Interviewer: The binder covers a surface of strands and loops, bordered by a helix, on a LytTR family transcriptional regulator from Spirosoma.

The target sequence is: MVFCLKHEPDLSNQLLNWPPLRVYSAISGHQWLTTADLVYLAGEHNYSWLHWADGSRILIPYTLKRMQTQLPPTSFIRLHRSFVVNRKFVERVETHPTANHQLYLCTGTSLPISRKRWSIVRGQLKLVKVGIGTDR

The starting minibinder, 66 residues long, is: SYYYFPDEGLSDEEAKRLFKAFLEEEIAELKKKKKRTDDEEDFIEAAESFLDNYENGGSDDDDDDD

Co-folded model of the target and the binder:
Amino acid sequence: MVFCLKHEPDLSNQLLNWPPLRVYSAISGHQWLTTADLVYLAGEHNYSWLHWADGSRILIPYTLKRMQTQLPPTSFIRLHRSFVVNRKFVERVETHPTANHQLYLCTGTSLPISRKRWSIVRGQLKLVKVGIGTDR
Amino acid sequence: SYYYFPDEGLSDEEAKRLFKAFLEEEIAELKKKKKRTDDEEDFIEAAESFLDNYENGGSDDDDDDD
């Protein structure tokens, strides 16, 4: 089955007004990175990859759970123990009968939704079933 | 503030290995300072946690599919 957002994702005032992340490395110095263009996070152990709309990614020594607390909660949705997505970039979701469901980003990337989170994620993203002739 | 390592198209394993070395160097430099900000102390704690778990090799393995 295919699901889409009920409406085009609105840019919430929370997302637009959220303070940028201040990041630092000895290599590149201080940078201010807007969360509005943060597409998704991938967590592993005690660290996270942050993926931006320009295709760049950075590695940060914080858990996915900790990083999520620093992001606008109306926009950043936990899909999976390893993935958080910015709803701004969500295009559609395709469900699978026996595997994790797949969330497709307008950037071309797909991310898994854990099956046990599906009900919550569907509600948080306000997904609706697309009126395709179904083979369910 | 968050300390980070820019990725240059490395594999994840190569990036993690270089990240480990980067964190070790940053911790050593920060520990030379007589005064550190709260952000710098928080970074040291997070970086040391990463380094401890890197050697253990385990995944953070609550499989959400159960």
């Amino acid at each position: 089955m295919v699901f889409c957002l009920k409406h085009e994702p609105d840019l919430s005032n929370q997302l637009l007004n959220w303070p940028p992340l201040r990041v630092y490395s000895a290599i590149s110095g201080h940078q201010w990175l807007t969360t509005a263009d943060l597409v998704y996070l991938a967590g592993e152990h005690n660290y996270s990859w942050l993926h931006w709309a320009d295709g760049s990614r950075i590695l940060i020594p914080y858990t996915l759970k900790r990083m999520q607390t620093q992001l606008p909660p109306t926009s950043f949705i936990r899909l999976h123990r390893s993935f958080v997505v910015n709803r701004k970039f969500v295009e559609r979701v395709e469900t699978h009968p026996t595997a994790n469901h797949q969330l497709y980003l307008c950037t071309g990337t797909s991310l898994p939704i854990s099956r046990k989170r599906w009900s919550i994620v569907r509600g948080q993203l306000k997904l609706v079933k697309v009126g395709i002739g179904t083979d369910r | 503030s968050y300390y980070y390592f820019p990725d240059e198209g490395l594999s994840d394993e190569e990036a993690k290995r270089l990240f480990k070395a980067f964190l070790e160097e940053e911790i050593a430099e920060l520990k030379k300072k007589k005064k550190r900000t709260d952000d710098e102390e928080d970074f040291i704690e997070a970086a040391e946690s990463f380094l401890d778990n890197y050697e253990n090799g385990g995944s953070d393995d609550d499989d959400d599919d159960d």

How do they meet?

Designer: The binder's short strand pairs with the target at Tyr24, and its two helices cover target Tyr47, Trp49 and Pro61. Every structure and binding effect here is computed, not measured. Each trial mutates the best binder so far, which we call the reference.

Interviewer: The first trial puts p.Leu23Ser in helix 1 and p.Phe43Tyr in helix 2. Is that an improvement?

Designer: No, a predicted regression. Both original side chains rest on target Pro61, and the variant has no reliable pose. Adding hydroxyls may not suit that nonpolar contact.

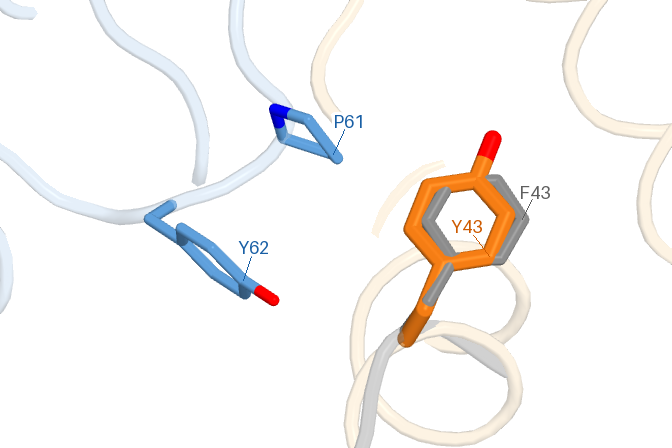
p.Phe43Tyr, overlaid on the reference pose, near target Pro61 and Tyr62, with the old side chain gray, the new orange and target residues blue. Dashes in these pictures mark polar contacts in a single prediction; the text follows the consensus of the predictions, so the two can differ.

Interviewer: Do p.Lys16Trp and p.Phe22Tyr, both in helix 1, strengthen or weaken the complex?

Designer: They weaken it in the prediction, leaving the pose uncertain. Lys16 lies against target Tyr47 and hydrogen-bonds to it, which a rigid indole may struggle to reproduce. Phe22 only grazes target Ala26.

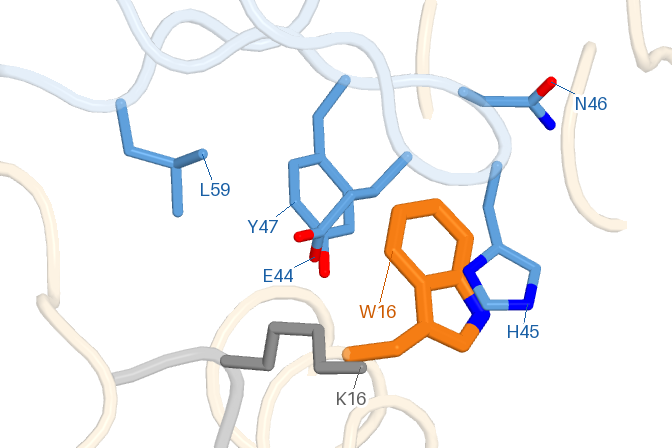
p.Lys16Trp near target Glu44 and Tyr47.

Interviewer: Suppose p.Asp7Gln, p.Asp12Ala, p.Leu23Phe and p.Asp62Glu are introduced. What happens?

Designer: Binding would probably weaken, and no clear pose emerges. Both salt bridges to target Arg57, from Asp7 and Asp12, are removed, while a bulkier residue replaces Leu23 at target Pro61. Asp62, in the tail, is peripheral. The effects cannot be separated.

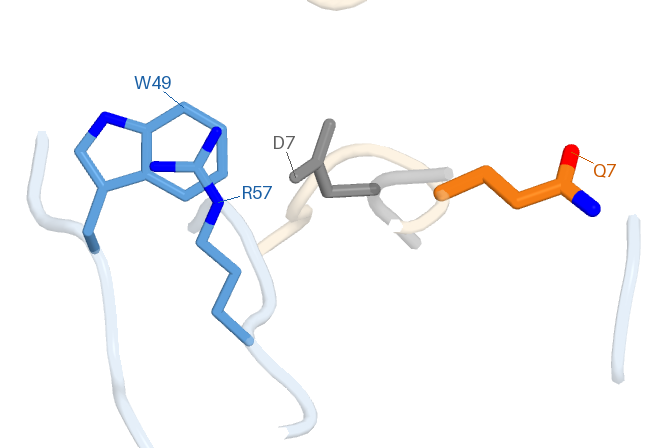
p.Asp7Gln, overlaid on the reference pose, near target Trp49 and Arg57.

Interviewer: Claim: a variant with p.Tyr4Ala, p.Phe5Met, p.Asp7Pro and p.Ser59Gly binds about as well as the reference. True or false?

Designer: False; it is predicted to bind worse, with no dependable pose. Tyr4, on the strand, contacts target Val23, Tyr24, Ser25 and Ile58 and hydrogen-bonds to Gln31. Alanine cannot fill that space, a plausible cause, though Asp7 also loses its charge. Phe5 and Ser59 make only faint contact.

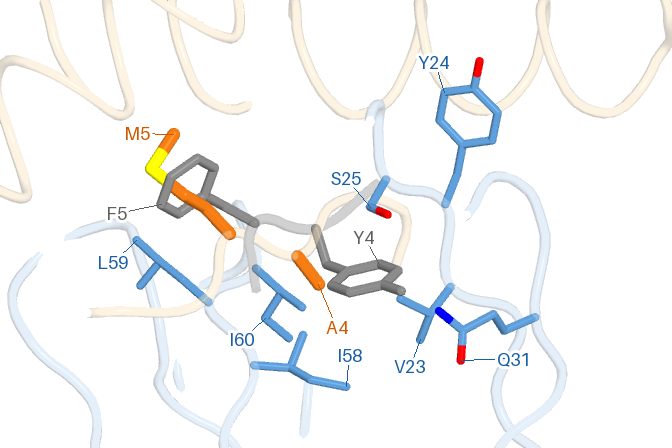
p.Tyr4Ala and p.Phe5Met near target Tyr24, Gln31 and Ile58.

Interviewer: Does p.Ser59Asn alone improve binding?

Designer: No; predicted binding is neither better nor worse. Ser59, in the tail, just brushes target His45. The variant's pose is uncertain, so contacts explain little.

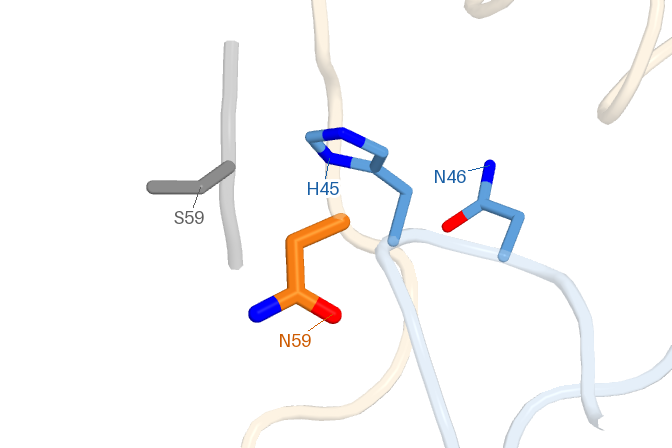
p.Ser59Asn, overlaid on the reference pose, near target His45 and Asn46.

Interviewer: Do p.Phe5Met and p.Asp12Asn strengthen or weaken the complex?

Designer: They greatly strengthen the predicted complex and give us a new reference. Phe5 hardly reaches target Ile58 and Leu59, whereas Met5 sits against Ser25 and Ile58 and pairs its backbone with Tyr24. Binder Tyr3 also takes up backbone pairing as Tyr2 lets go, suggesting that the strand shifts register. In helix 1, Asn12 trades the salt bridge to target Arg57 for a hydrogen bond and adds contact with Trp49. Neither mutation can be credited alone.

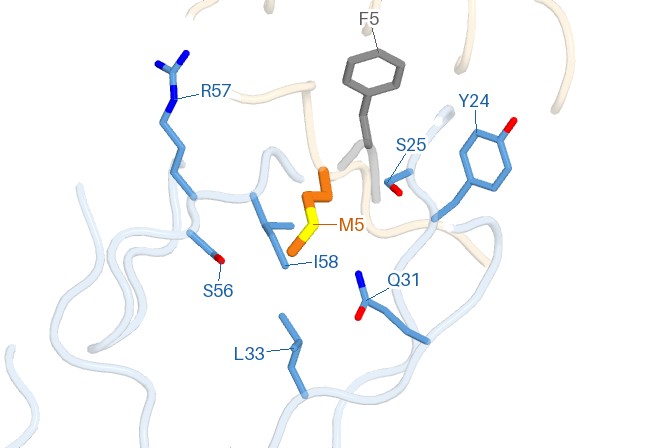
p.Phe5Met, with the old binder overlaid on the new pose, near target Tyr24, Ser25 and Ile58.

Interviewer: Suppose p.Asn53Trp goes into helix 2. What then?

Designer: Binding would likely improve, so it is carried forward. In this reference Asn53 scarcely meets target Asn46, while tryptophan lies against target His45 and Tyr47. Its broad ring probably buries surface that asparagine cannot reach.

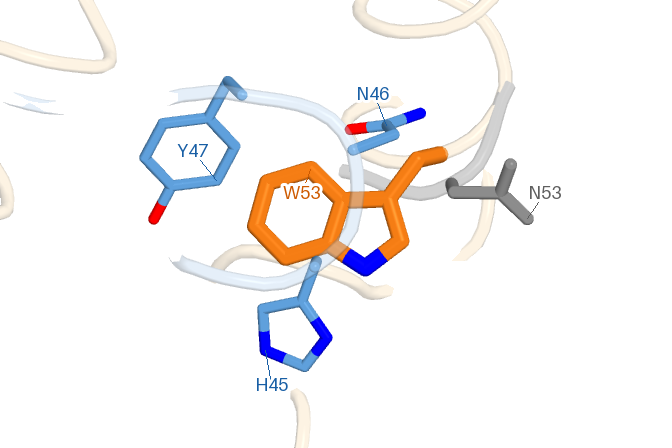
p.Asn53Trp near target His45, Asn46 and Tyr47.

Interviewer: Claim: p.Met5Glu, p.Asp7Pro, p.Glu8Pro and p.Lys16Arg together leave binding about equal. True or false?

Designer: False; the variant is predicted to bind better, and all four are kept. Glu5 preserves methionine's contacts with target Ser25 and Ile58, adding hydrogen bonds to Ser25, Gln31, Ser56 and the Ala26 backbone. Pro7 extends its contact from target Ile27 to Ala26, while Pro8 merely skims Ile27; the prolines may stiffen their loop. Arg16 holds target Tyr47 as lysine does and adds a salt bridge to Glu44. These gains apparently outweigh binder Pro6 losing target Trp49 and Arg57.

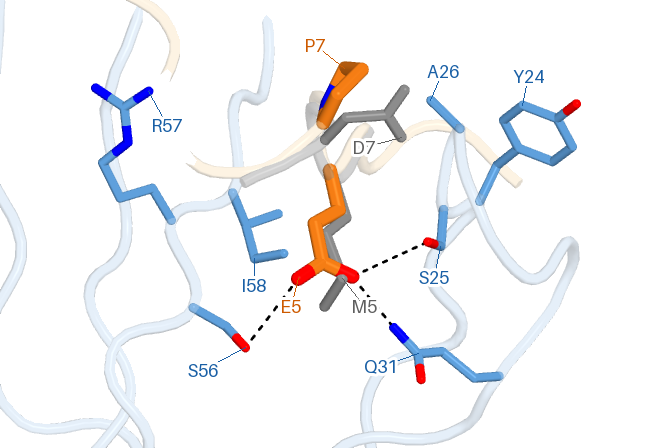
p.Met5Glu and p.Asp7Pro near target Ser25, Ala26, Gln31 and Ser56.

Interviewer: Are p.Tyr4Phe, p.Pro8Val, p.Ala46Tyr and p.Phe50His an improvement?

Designer: No, a large predicted regression, without a trustworthy pose. Ala46 fits against target Pro61 and Tyr62, where tyrosine may be too big. Histidine makes the contact with target Tyr47 more polar, and binder Tyr4, beside target Tyr24, loses its hydroxyl. No single cause is established.

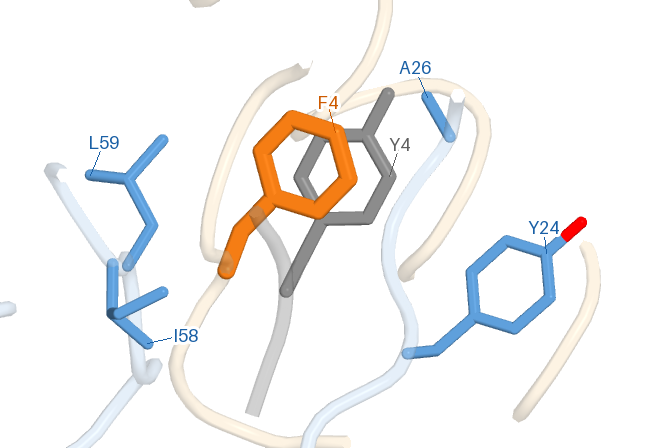
p.Tyr4Phe, overlaid on the reference pose, near target Tyr24 and Ala26.

Interviewer: Do p.Leu10Asp, p.Asn12Ala, p.Trp53Tyr and p.Asp62Glu strengthen or weaken the complex?

Designer: They weaken it sharply in the model. Loop position 10 and position 12 both lose hydrogen bonds to target Arg57, Ala12 nearly leaves target Trp49, and binder Arg16 loses its hydrogen bond to target Tyr47. Tyr53 keeps tryptophan's partners and position 62 stays free, so the lost bonds seem the likelier cause.

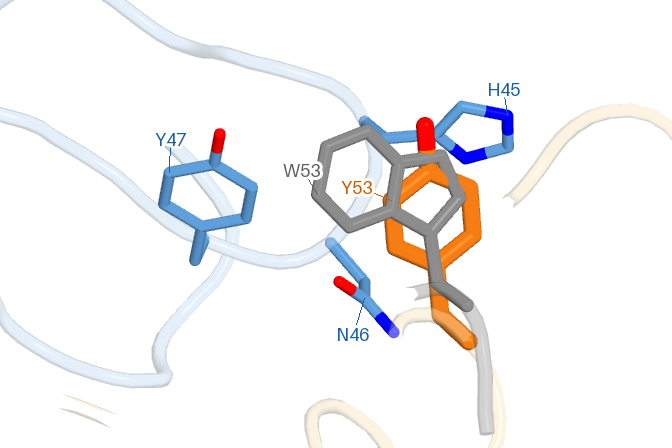
p.Trp53Tyr near target His45 and Tyr47.

Interviewer: Suppose we take p.Glu5Leu, p.Leu23Ile, p.Phe43Trp and p.Ala46Asp. What happens?

Designer: Binding would probably weaken. Leu5 still touches target Ser25 and Ile58 but cannot make glutamate's side-chain hydrogen bonds. Ile23 and Trp43 retain their predecessors' contacts. Asp46 gives up target Pro61 and gains a salt bridge to Arg66, evidently too little to compensate.

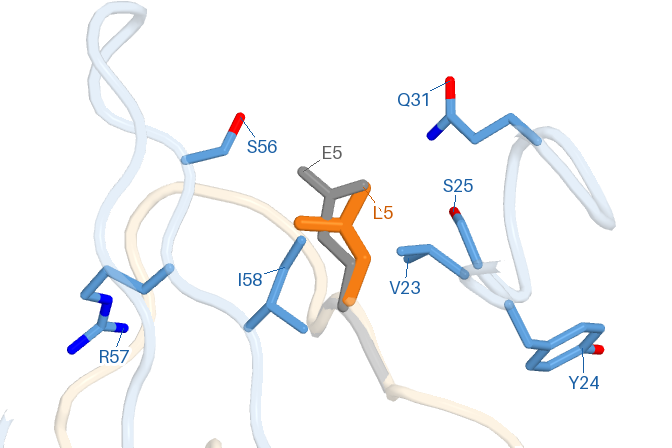
p.Glu5Leu near target Ser25, Gln31 and Ser56.

Interviewer: Claim: p.Pro6Leu, p.Phe19Trp, p.Ala46Leu and p.Ala47Pro leave binding about equal. True or false?

Designer: False; predicted binding is far worse, and the pose is unresolved. Phe19 rests on target Leu59, Ile60 and Pro61, with binder Ala46 also at that proline, so enlarging both may crowd the site. Pro6 and Ala47 contact little, but a proline at 47 could disrupt helix 2.

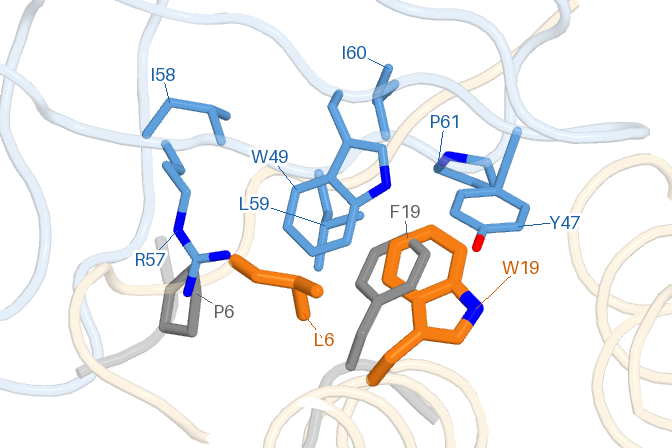
p.Pro6Leu and p.Phe19Trp, overlaid on the reference pose, near target Arg57, Leu59 and Pro61.

Interviewer: Do p.Glu5Tyr and p.Leu10Phe improve binding?

Designer: No, they bring a large predicted regression. Phe10 keeps the backbone bond to target Arg57, but Tyr5 loses glutamate's hydrogen bonds to target Ser25, Ala26, Gln31 and Ser56. Binder Pro7 also leaves target Ala26 and Ile27, perhaps displaced by the added bulk.

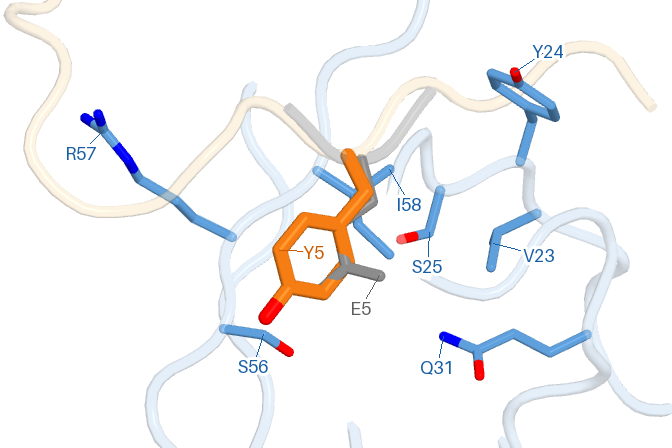
p.Glu5Tyr near target Ser25, Gln31 and Ser56.

Interviewer: Do p.Tyr4Val, p.Phe19Leu, p.Asp42Glu and p.Asp65Asn strengthen or weaken the complex?

Designer: They are predicted to weaken it greatly. Val4 keeps its backbone pairing with target Leu59 but loses Tyr24 and Ala26, and Leu19 no longer reaches target Ile60 or Pro61. Binder Glu5 loses some hydrogen bonds too. Glu42 preserves the salt bridge to target Arg66 and position 65 stays free, which points to the missing aromatic rings.

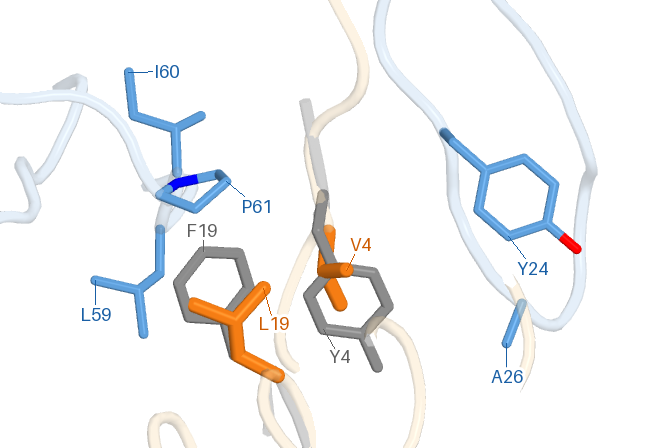
p.Tyr4Val and p.Phe19Leu near target Tyr24, Leu59 and Pro61.

Interviewer: Suppose p.Asp64Pro is placed in the tail. What happens?

Designer: Probably little change at all, so the reference stands. Asp64 has no stable partner here. Proline touches target Gly43 and Ser82, but with no predicted benefit.

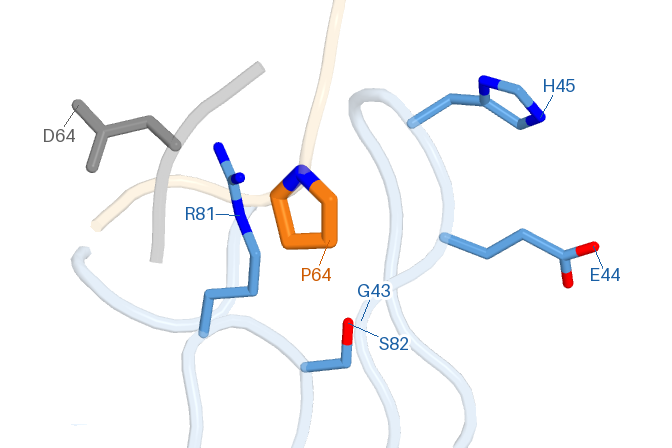
p.Asp64Pro, with the old binder overlaid on the new pose, near target Gly43 and Ser82.

Interviewer: Claim: with p.Ala15Arg and p.Asp64His, binding is about equal. True or false?

Designer: False; it is predicted to be worse. Like alanine, Arg15 in helix 1 contacts target Trp49, but it brings positive charge close to target Arg57, probably causing repulsion. Hydrogen bonds from binder Leu10 and Arg16 also disappear. Position 64 remains unengaged.

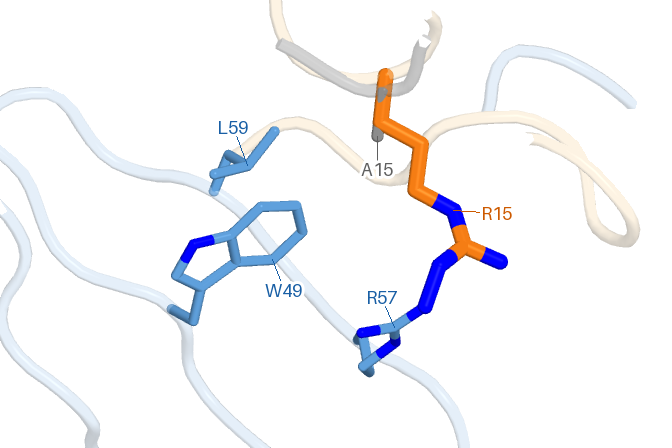
p.Ala15Arg near target Trp49 and Arg57.

Interviewer: Are p.Arg16Glu, p.Leu23Gly, p.Phe43Leu and p.Ala47Gly an improvement?

Designer: No, a severe predicted regression with no settled pose. Glu16 would face target Glu44 with the same charge, smaller residues at 23 and 43 would uncover target Pro61, and glycines tend to loosen helices. Any of these could contribute.

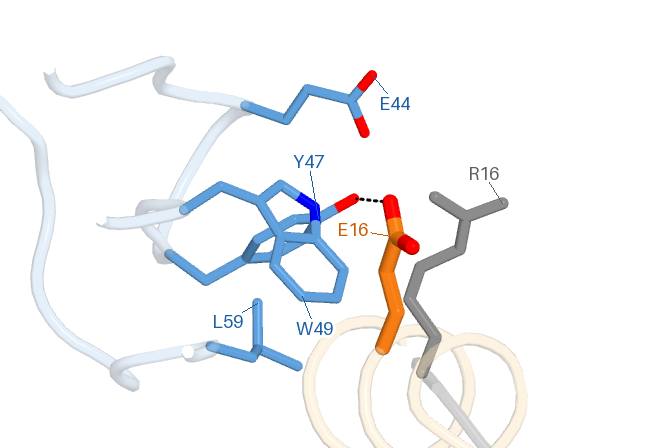
p.Arg16Glu near target Glu44 and Tyr47.

Interviewer: Does p.Asp42Asn, in helix 2, strengthen or weaken the complex?

Designer: It does neither in the prediction. The salt bridge to target Arg66 dwindles to a faint contact, suggesting that this charge pair contributes little.

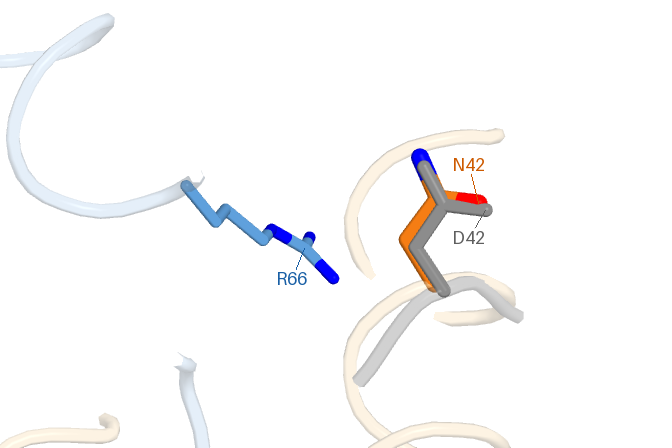
p.Asp42Asn near target Arg66.

Interviewer: Which design is best overall?

Designer: The reference from trial 8. It has a confidently modelled interface and is predicted to bind far better than the start, carrying p.Phe5Glu, p.Asp7Pro, p.Glu8Pro, p.Asp12Asn, p.Lys16Arg and p.Asn53Trp.

Its sequence is: SYYYEPPPGLSNEEARRLFKAFLEEEIAELKKKKKRTDDEEDFIEAAESFLDWYENGGSDDDDDDD

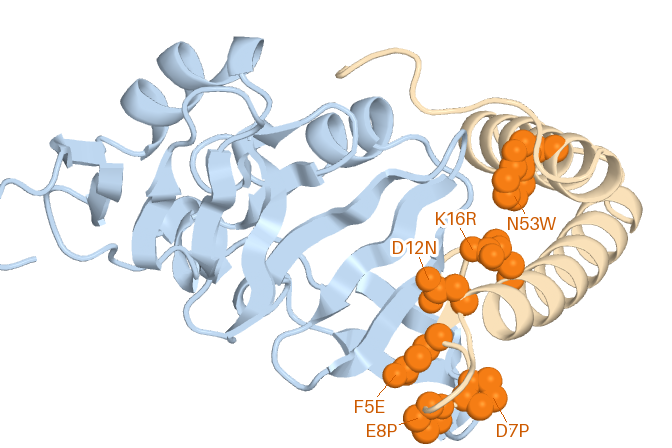
The final complex, with the target pale blue, the binder pale orange and side chains that differ from the start as orange spheres.

Interviewer: What does this target want from a binder?

Designer: The predictions favor a strand paired with target Tyr24 and Leu59. On it, Tyr3 covers a hydrophobic patch including target Val23, Ile60 and Met67, Tyr4 lays a ring on target Tyr24, and Glu5 accepts hydrogen bonds from target Ser25, Gln31 and Ser56.

On the helices, they favor nonpolar Phe19, Leu23, Phe43 and a small Ala46 around target Pro61, and aromatic Phe50 and Trp53 against target Tyr47. Binder Asn12 and Ala15 suit the region of target Trp49 and Arg57, while Arg16 complements target Glu44. Only Trp53 shows its benefit in isolation.

They argue against shrinking the aromatics at 4 and 19, giving up the hydrogen bonds at 5, crowding or exposing target Pro61, putting proline or glycine within the helices, and placing like charges beside target Arg57 or Glu44. The tail positions tried and the salt bridge to target Arg66 appear to matter little.